# Designing an antibody Fv against ribonuclease P protein component 1

The target is ribonuclease P protein component 1 from Methanococcus vannielii.

Target sequence: MKFSQNILRHELVGLNLEIVNSTDKRLISTKGRVINETRNMLVIEKNNGKEITVPKEISIFRFEFSDLDTPKKVDIDGRLLIGRPEDRLKRKIKQLYPY

Starting Fv, numbered sequentially along each chain: VH: QVQLQESGAGLVKPSETLSLTCGVAGGLSSGYDYSWIRQPPGKGLEWIGEILYSGFAIYNPSLKSRVTISVDTSKSQFSLKLSSVTAADTAVYYCAREYFSIYYSDYFDYWGQGTLVTVSS VL: DIQMTQSPSILSASVGDRVTITCRASQSIDDALAWYQQKPGKAPTLVIYDASNLASGVPSRFSGTESGTEFTLTISSLQPDDFATYYCQQSFIYPSTFGQGTKLEIK

Modelled complex:
């Protein structure tokens, strides 16, 4: 979807997410908001206020877009999110996963 | 050098569960995902589903209610279970390694040699 | 689902011929198309990825092109080793789907 491709090219800070799968099973079902990102990591503030830093490449993230007429969820393979936002703006989007 | 090898029973009775395992010599890595693909005798290829590096499985909707793909990272193996089989599920079953890249589309760069599974009463 | 339609189903040709096989997607798939070669009793092997990139170890007589939703595999001078069945495959949208195949036979 065109909207999903835009998330790959935009800054992730401010988005709500859930970790729906991961090689680190302790991360599964983690919910929160992205408060920072690096090339390889997301920093997530959980609902209890605790911050965690998670590798992008090991997880599937479900992002929520609550400002739409119909709220939408998009499942993104974190390997597609590697890099800083400015680096992702120049990339060809090769694959998007459905939710 | 990566090598893929399918194993499992070659004969399955109708209504039972087809079960296969794929061994991945060389191990699993974040650069690759793994798929199951089947080919009925004399016919074309059908993608069954795949398991991503994260352990997340994606299935062909035509089979989703009957299929489970899973991974055992400690053994570098992934598996296929297909329940409630019929004669229509008779096929050569392949496991395949799928290249993952943010720059290139996915494709299957290595395939196992395939194993025939016959569904017969 | 994206339907991949190959033509022709069977292609008869002689050694030395230039042959083309086409694959049409039912909707846009960008360049997310691969070509595979399969010989009887064997697993498929990759020939072309991303519509036009030659896989490692594949002879340069193979090439791929795209125009809109039509993709073409070309063998510029057919060799005895090239007689096989060819499949296209899209990886743009799940489920990944294959064409029905084109059998390339000796004339």
């Amino acid at each position: 979807m065109k909207f999903s491709q835009n998330i790959l090219r935009h800054e992730l800070v401010g988005l709500n997410l859930e970790i729906v799968n991961s090689t680190d099973k302790r991360l599964i079902s983690t919910k929160g908001r992205v408060i920072n990102e690096t090339r390889n990591m997301l920093v997530i503030e959980k609902n209890n206020g605790k911050e965690i830093t998670v590798p992008k490449e090991i997880s599937i993230f479900r992002f929520e877009f609550s400002d739409l007429d119909t709220p939408k969820k998009v499942d993104i393979d974190g390997r597609l999110l590697i890099g800083r936002p400015e680096d992702r703006l120049k990339r060809k989007i090769k694959q998007l996963y459905p939710y | 050098q990566v090598q893929l090898q399918e194993s499992g029973a070659g004969l399955v009775k109708p209504s039972e569960t087809l079960s296969l395992t794929c061994g991945v010599a060389g191990g699993l890595s974040s650069g690759y995902d793994y798929s199951w693909i089947r080919q009925p005798p004399g016919k074309g290829l059908e993608w069954i589903g795949e398991i991503l590096y994260s352990g997340f499985a994606i299935y062909n909707p035509s089979l989703k209610s009957r299929v489970t793909i899973s991974v055992d990272t400690s053994k570098s193996q992934f598996s296929l279970k297909l329940s409630s089989v019929t004669a229509a599920d008779t096929a050569v079953y392949y496991c395949a390694r799928e290249y993952f890249s943010i720059y290139y589309s996915d494709y299957f760069d290595y395939w196992g040699q395939g194993t025939l599974v016959t569904v017969s009463s | 689902d994206i339907q991949m339609t190959q033509s022709p189903s069977i292609l008869s040709a002689s050694v030395g011929d230039r042959v083309t096989i086409t694959c049409r997607a039912s909707q846009s798939i960008d360049d997310a198309l691969a070509w595979y070669q399969q010989k009887p009793g064997k697993a498929p092997t990759l020939v072309i990825y991303d519509a036009s990139n030659l896989a490692s170890g594949v002879p340069s007589r193979f090439s791929g092109t795209e125009s809109g939703t039509e993709f073409t595999l070309t063998i510029s001078s057919l060799q005895p080793d090239d007689f096989a069945t060819y499949y296209c495959q899209q990886s743009f949208i799940y489920p990944s789907t294959f064409g029905q195949g084109t059998k390339l036979e000796i004339k």

All structures and binding effects here are computed, not measured, and reflect how a structure prediction model judges the interface.

## Heavy-chain loops around target R91, R79 and T23

The first mutant is heavy I102Y/Y103E. Heavy I102 rests against target R91, which heavy Y103 only grazes. Computed binding goes up slightly, making this the current lead. Heavy Y102 reaches target I82 as well as R91, heavy E103 brushes target K92, and light Y94 picks up target L96. A broader ring and an acid near basic residues could both help, but their effects can't be separated.

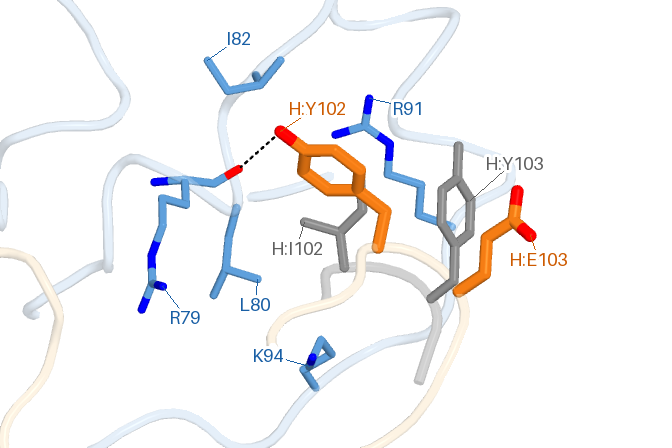
Heavy I102Y/Y103E near target I82, R91 and K94, with old side chains gray, new ones orange and target residues blue. Dashes in these pictures mark polar contacts in a single prediction; the text goes by what most predictions agree on, which may be fewer bonds.

Heavy D33N/Y102G changes an aspartate that forms a salt bridge with target R79, close to the like-charged target D77, and the tyrosine lying on target I82 and R91. Predicted affinity is far lower, and the Fv has no reliable placement. Losing the charge pair and the ring together probably outweighs any relief from repulsion.

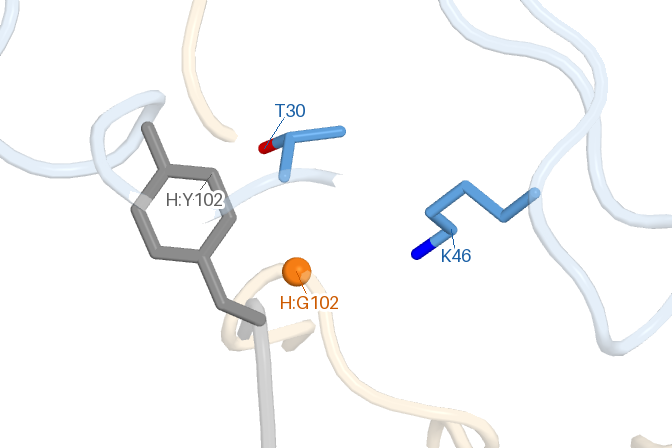
Heavy Y102G with target T30 and K46, the old binder laid onto the new pose.

In heavy Y53T, a ring that leans on target T23 becomes a short, branched side chain. Computed binding goes down. The pose is too uncertain to read contacts from, but threonine may simply be unable to reach the surface that tyrosine covers.

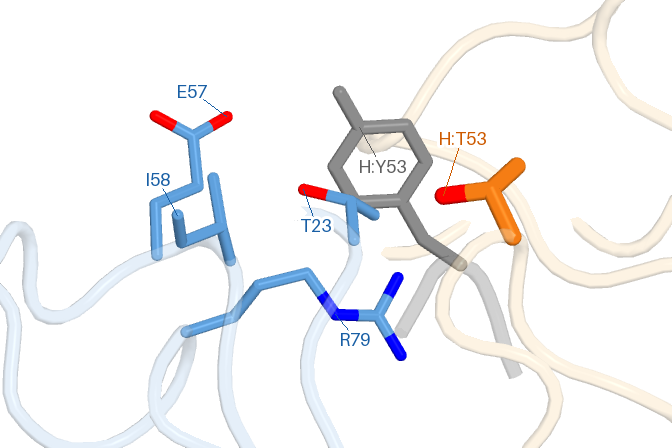
Heavy Y53T beside target T23, E57, I58 and R79.

Heavy G55S/F100V alters a glycine that skims target N21 and a phenylalanine seated against target R79 and L80. The pair sends computed binding sharply down, leaving no dependable pose. Valine would cover less of the arginine's long side chain and the neighboring leucine, while serine could restrict the loop's backbone. Either might be responsible.

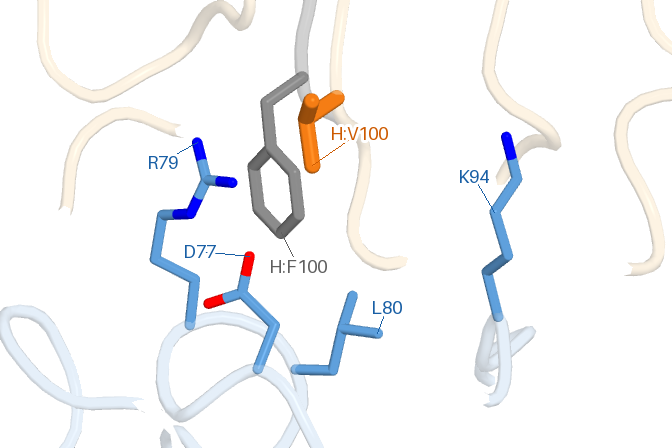
Heavy F100V among target D77, R79, L80 and K94.

Heavy F100Y/E103W adds a hydroxyl to that same ring on target R79 and L80, and replaces the glutamate at the edge of target K92. Predicted affinity comes out lower, and the model cannot settle on a binding mode. The hydroxyl may be awkward to bury, or the bulky tryptophan may suit this basic stretch less well than an acid does.

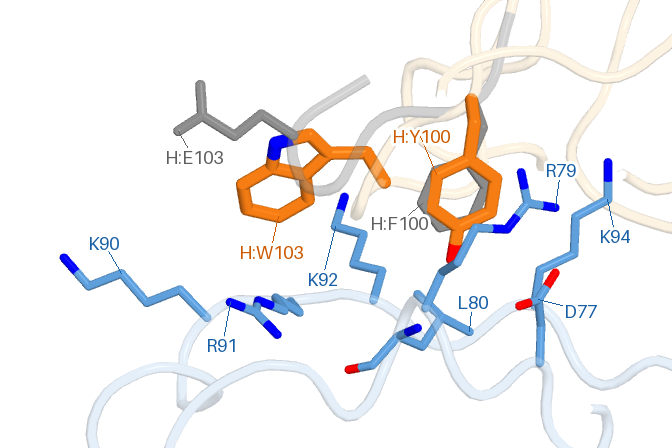
Heavy F100Y/E103W with target R79, L80, K90, R91 and K92.

Heavy S105D replaces a serine that hydrogen-bonds to target K92. Computed binding is essentially unchanged, so the current lead keeps serine. The aspartate sits only loosely by target K92, K94 and Q95. Heavy Y102 gains a hydrogen bond to target R91, while light D50 loses its salt bridge with target K92, so gains and losses may cancel. Putting an acid near lysines does not guarantee that they pair.

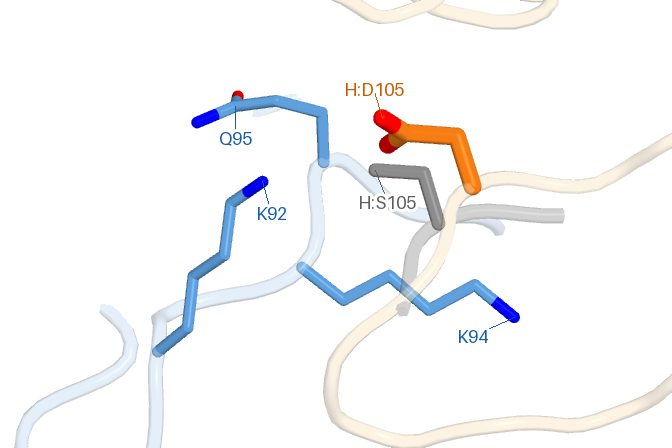
Heavy S105D next to target K92, K94 and Q95.

## Heavy CDR-H2, from target N21 to the C-terminal tail

Heavy G55R puts a long side chain where glycine only just meets target N21. Predicted affinity is higher, and the swap joins the current lead. Heavy R55 lies against target T23, and neighboring heavy S54 gains a backbone-to-backbone hydrogen bond with target S22. No new salt bridge appears, so the benefit likely comes from packing and a better-seated loop.

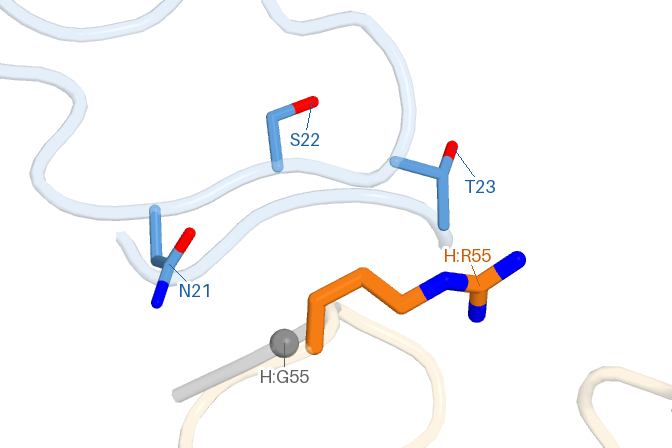
Heavy G55R alongside target N21, S22 and T23.

Heavy I58Y exchanges an isoleucine touching target P98 for an aromatic ring. Here computed binding goes down. The tyrosine meets target Y97 instead, and other contacts form along the target's tail, but heavy Y102 loses its backbone hydrogen bond with target K92 and light Y94 leaves target Q95. The extra bulk seems to buy tail contacts at the expense of more useful ones.

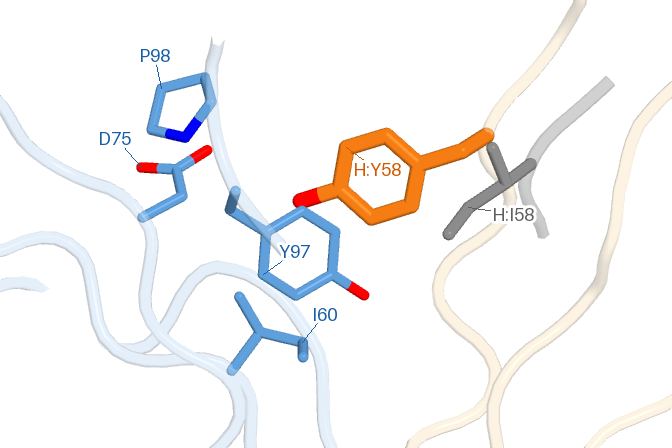
Heavy I58Y near target I60, D75, Y97 and P98.

## CDR-H3 and CDR-L3 near target K94

Heavy F100W enlarges the ring that, in the current lead, contacts target R79, L80 and K94. Predicted affinity stays about level, and the swap is not kept. Tryptophan holds on to target R79 and L80, but the pose shifts. Heavy F56 and I58 reach target K2, while hydrogen bonds to target E57, K92 and K94 disappear. The site apparently accepts a larger ring through a rearrangement that brings no net benefit.

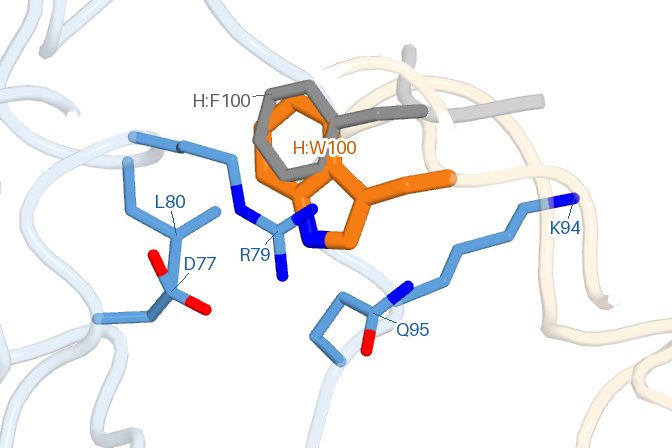
Heavy F100W with target R79, L80, K94 and Q95.

The next mutant combines heavy S101Q with light F92H. Heavy S101 makes a backbone hydrogen bond to target K94, and light F92 has a glancing contact with target Q95. Computed binding goes up, and both swaps enter the current lead. Heavy Q101 has no consistent partner on the target, light H92 just brushes target K94, and light Y94 now rests on that lysine. These contacts don't really explain the gain, and neither swap can claim it alone.

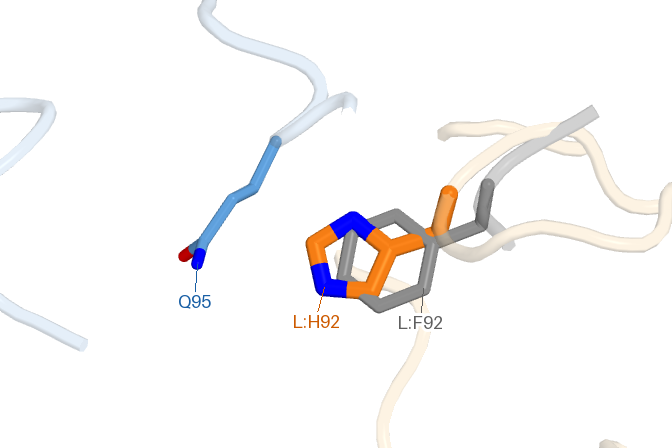
Light F92H beside target Q95.

## Contacts at target R79, I60 and L96

Heavy D33E/S54N lengthens the acid paired with target R79. It also enlarges a serine that fits against target S59 and I60 while its backbone bonds to that of target S22. Predicted affinity is much lower, with no trustworthy pose. Both swaps look conservative, which suggests that at least one of these sites is sensitive to side-chain size.

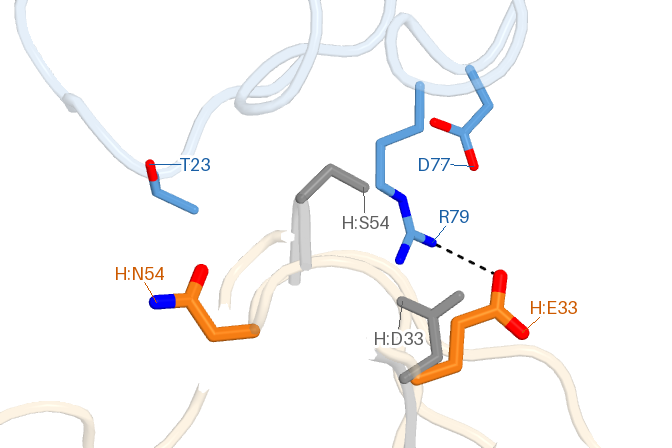
Heavy D33E/S54N with target T23, D77 and R79, the old binder overlaid on the new pose.

Light Y94H puts a smaller, more polar ring in place of the tyrosine covering target K94 and L96. This takes computed binding down. Histidine moves to target Y97, with packing and a backbone hydrogen bond. Meanwhile light D31 loses its salt bridge to target K92, and heavy R55 comes close to the similarly charged target K25. Less coverage and poorer charge pairing are plausible causes.

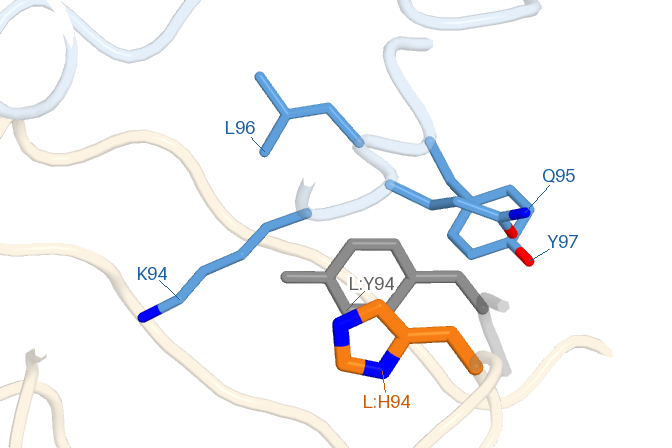
Light Y94H against target K94, Q95, L96 and Y97.

Heavy F56Y adds a hydroxyl to a ring nestled among target V20, N21, I60 and L96. Predicted affinity hardly moves, and phenylalanine stays. Tyrosine retains target N21, I60 and L96 and hydrogen-bonds to the backbone of target Y97, but the salt bridge from light D31 to target K92 is lost. The ring common to both residues probably does most of the work.

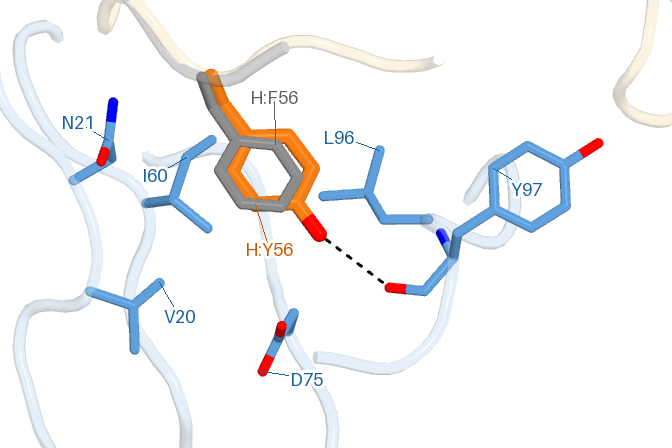
Heavy F56Y surrounded by target V20, N21, I60, L96 and Y97.

Heavy Y102I comes paired with light Y94F. Heavy Y102 contacts target L80 and R91 and hydrogen-bonds to the target backbone at R79 and K92, while light Y94 sits on target K94 and L96. Computed binding goes down. Isoleucine touches target I82 and R91 without those hydrogen bonds, and light F94 slides to target Q95, Y97 and P98. The bond between heavy S54 and target S22 also goes. One or both tyrosines may help position the wider interface.

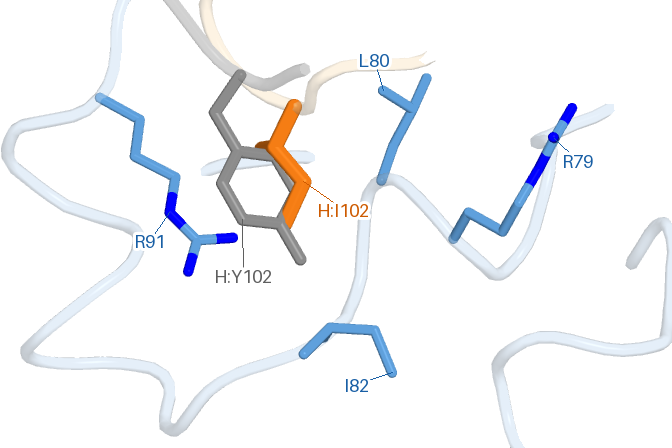
Heavy Y102I near target R79, L80, I82 and R91.

Heavy F56K/S105D introduces charges at the ring contacting target V20, N21, I60 and L96 and at a serine now only grazing target K92. The result is a large drop in predicted affinity and an unresolved pose. Since heavy S105D alone is neutral in an earlier lead, lysine is the likelier cause, as its charge would be costly to bury in a mostly hydrophobic patch.

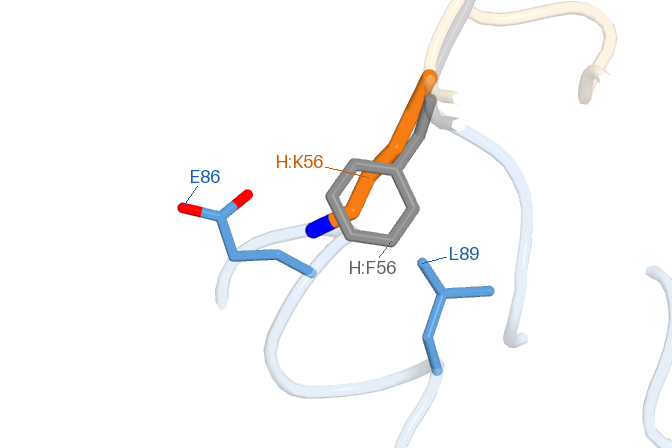
Heavy F56K with target E86 and L89, the old binder superimposed on the new pose.

## Around target L80, K92 and T23

Heavy F100Q with light D31E changes the ring on target R79 and L80 and the aspartate salt-bridged to target K92. Computed binding goes down steeply, and no convincing complex emerges. A polar glutamine is probably a poor substitute at heavy 100, where only tryptophan has matched phenylalanine, although the longer light-chain acid may also contribute.

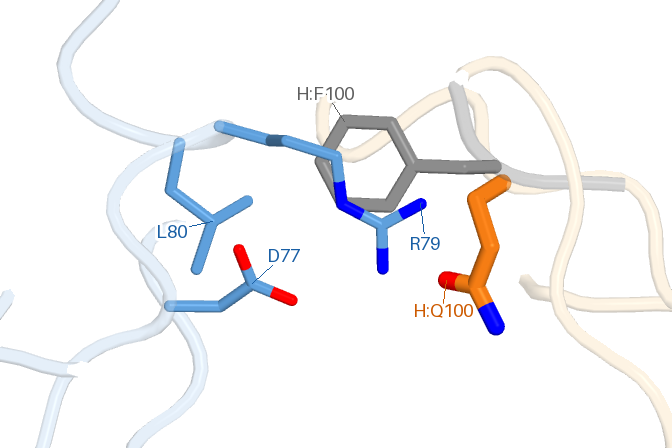
Heavy F100Q next to target D77, R79 and L80.

Heavy Y104E turns a tyrosine in marginal contact with target K92 into an acid. Predicted affinity is higher, and this becomes the current lead. The glutamate makes no lasting contact with the target, so direct interactions don't account for the result. Longer-range attraction to the target's basic stretch from K90 to K94 is one possibility.

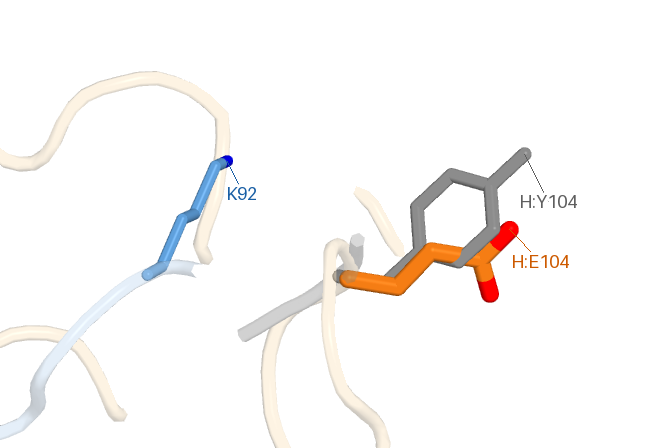
Heavy Y104E near target K92.

Heavy Y53F removes the hydroxyl from a tyrosine that now spans target T23, I58 and R79. Computed binding probably goes down, though the call is uncertain, and tyrosine is retained. Phenylalanine keeps target T23 and I58 but no longer reaches R79, while heavy P61 picks up target P98. The hydroxyl may provide the extra reach toward the arginine.

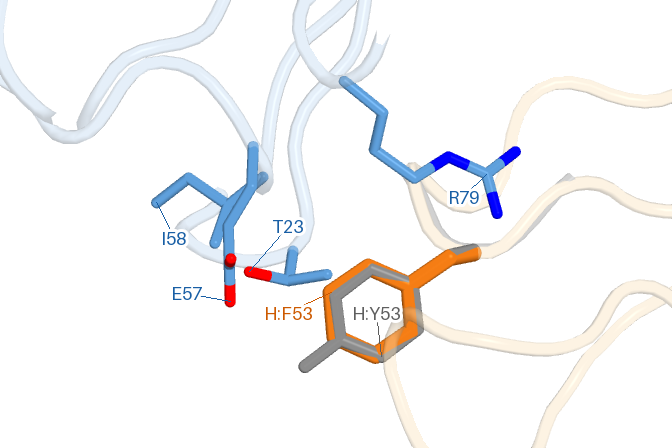
Heavy Y53F among target T23, E57, I58 and R79.

## The whole interface

The best design overall is the heavy Y104E mutant, which in full carries heavy G55R/S101Q/I102Y/Y103E/Y104E and light F92H. Its predicted affinity is far higher than that of the starting Fv, and its interface is modelled with moderate confidence.

Final Fv: VH: QVQLQESGAGLVKPSETLSLTCGVAGGLSSGYDYSWIRQPPGKGLEWIGEILYSRFAIYNPSLKSRVTISVDTSKSQFSLKLSSVTAADTAVYYCAREYFQYEESDYFDYWGQGTLVTVSS VL: DIQMTQSPSILSASVGDRVTITCRASQSIDDALAWYQQKPGKAPTLVIYDASNLASGVPSRFSGTESGTEFTLTISSLQPDDFATYYCQQSHIYPSTFGQGTKLEIK

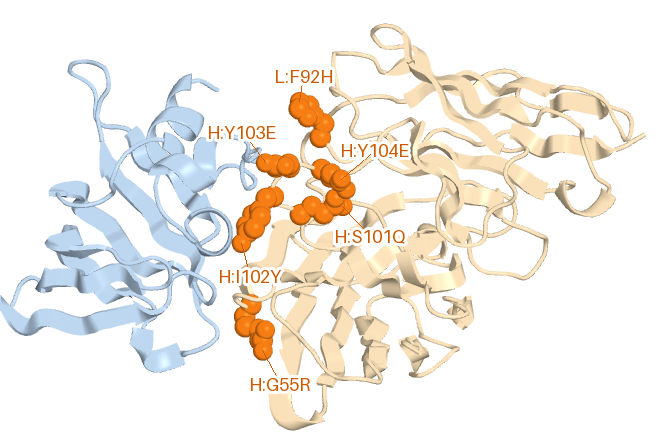
The final complex, with the target pale blue, the binder pale orange and side chains that differ from the start as orange spheres.

Around target R79 and L80, the predictions favor a short acid flanked by aromatic rings. Heavy D33 supplies the salt bridge, heavy 100 prefers phenylalanine or tryptophan, and heavy 53 does best with a ring, probably tyrosine. Heavy Y102 extends this patch to target R91 and the backbone of K92.

Along target N21 to T23 and I60, they favor a small serine at heavy 54, arginine at heavy 55 and phenylalanine or tyrosine at heavy 56. Light Y94 covers the target's tail from K94 to Y97. Acids appear to suit the nearby basic stretch, where the final model pairs light D30 with target K92 and heavy D106 with target K94. The preferences at heavy 33, 54 and 102 rest on combined swaps, so hold them more loosely.

The predictions argue against shrinking the central rings or replacing them with polar or charged side chains, against adding bulk at heavy 58, and against assuming that glutamate can stand in for a salt-bridged aspartate. They also give little reward for new tail contacts that come at the cost of backbone hydrogen bonds to target S22 or K92.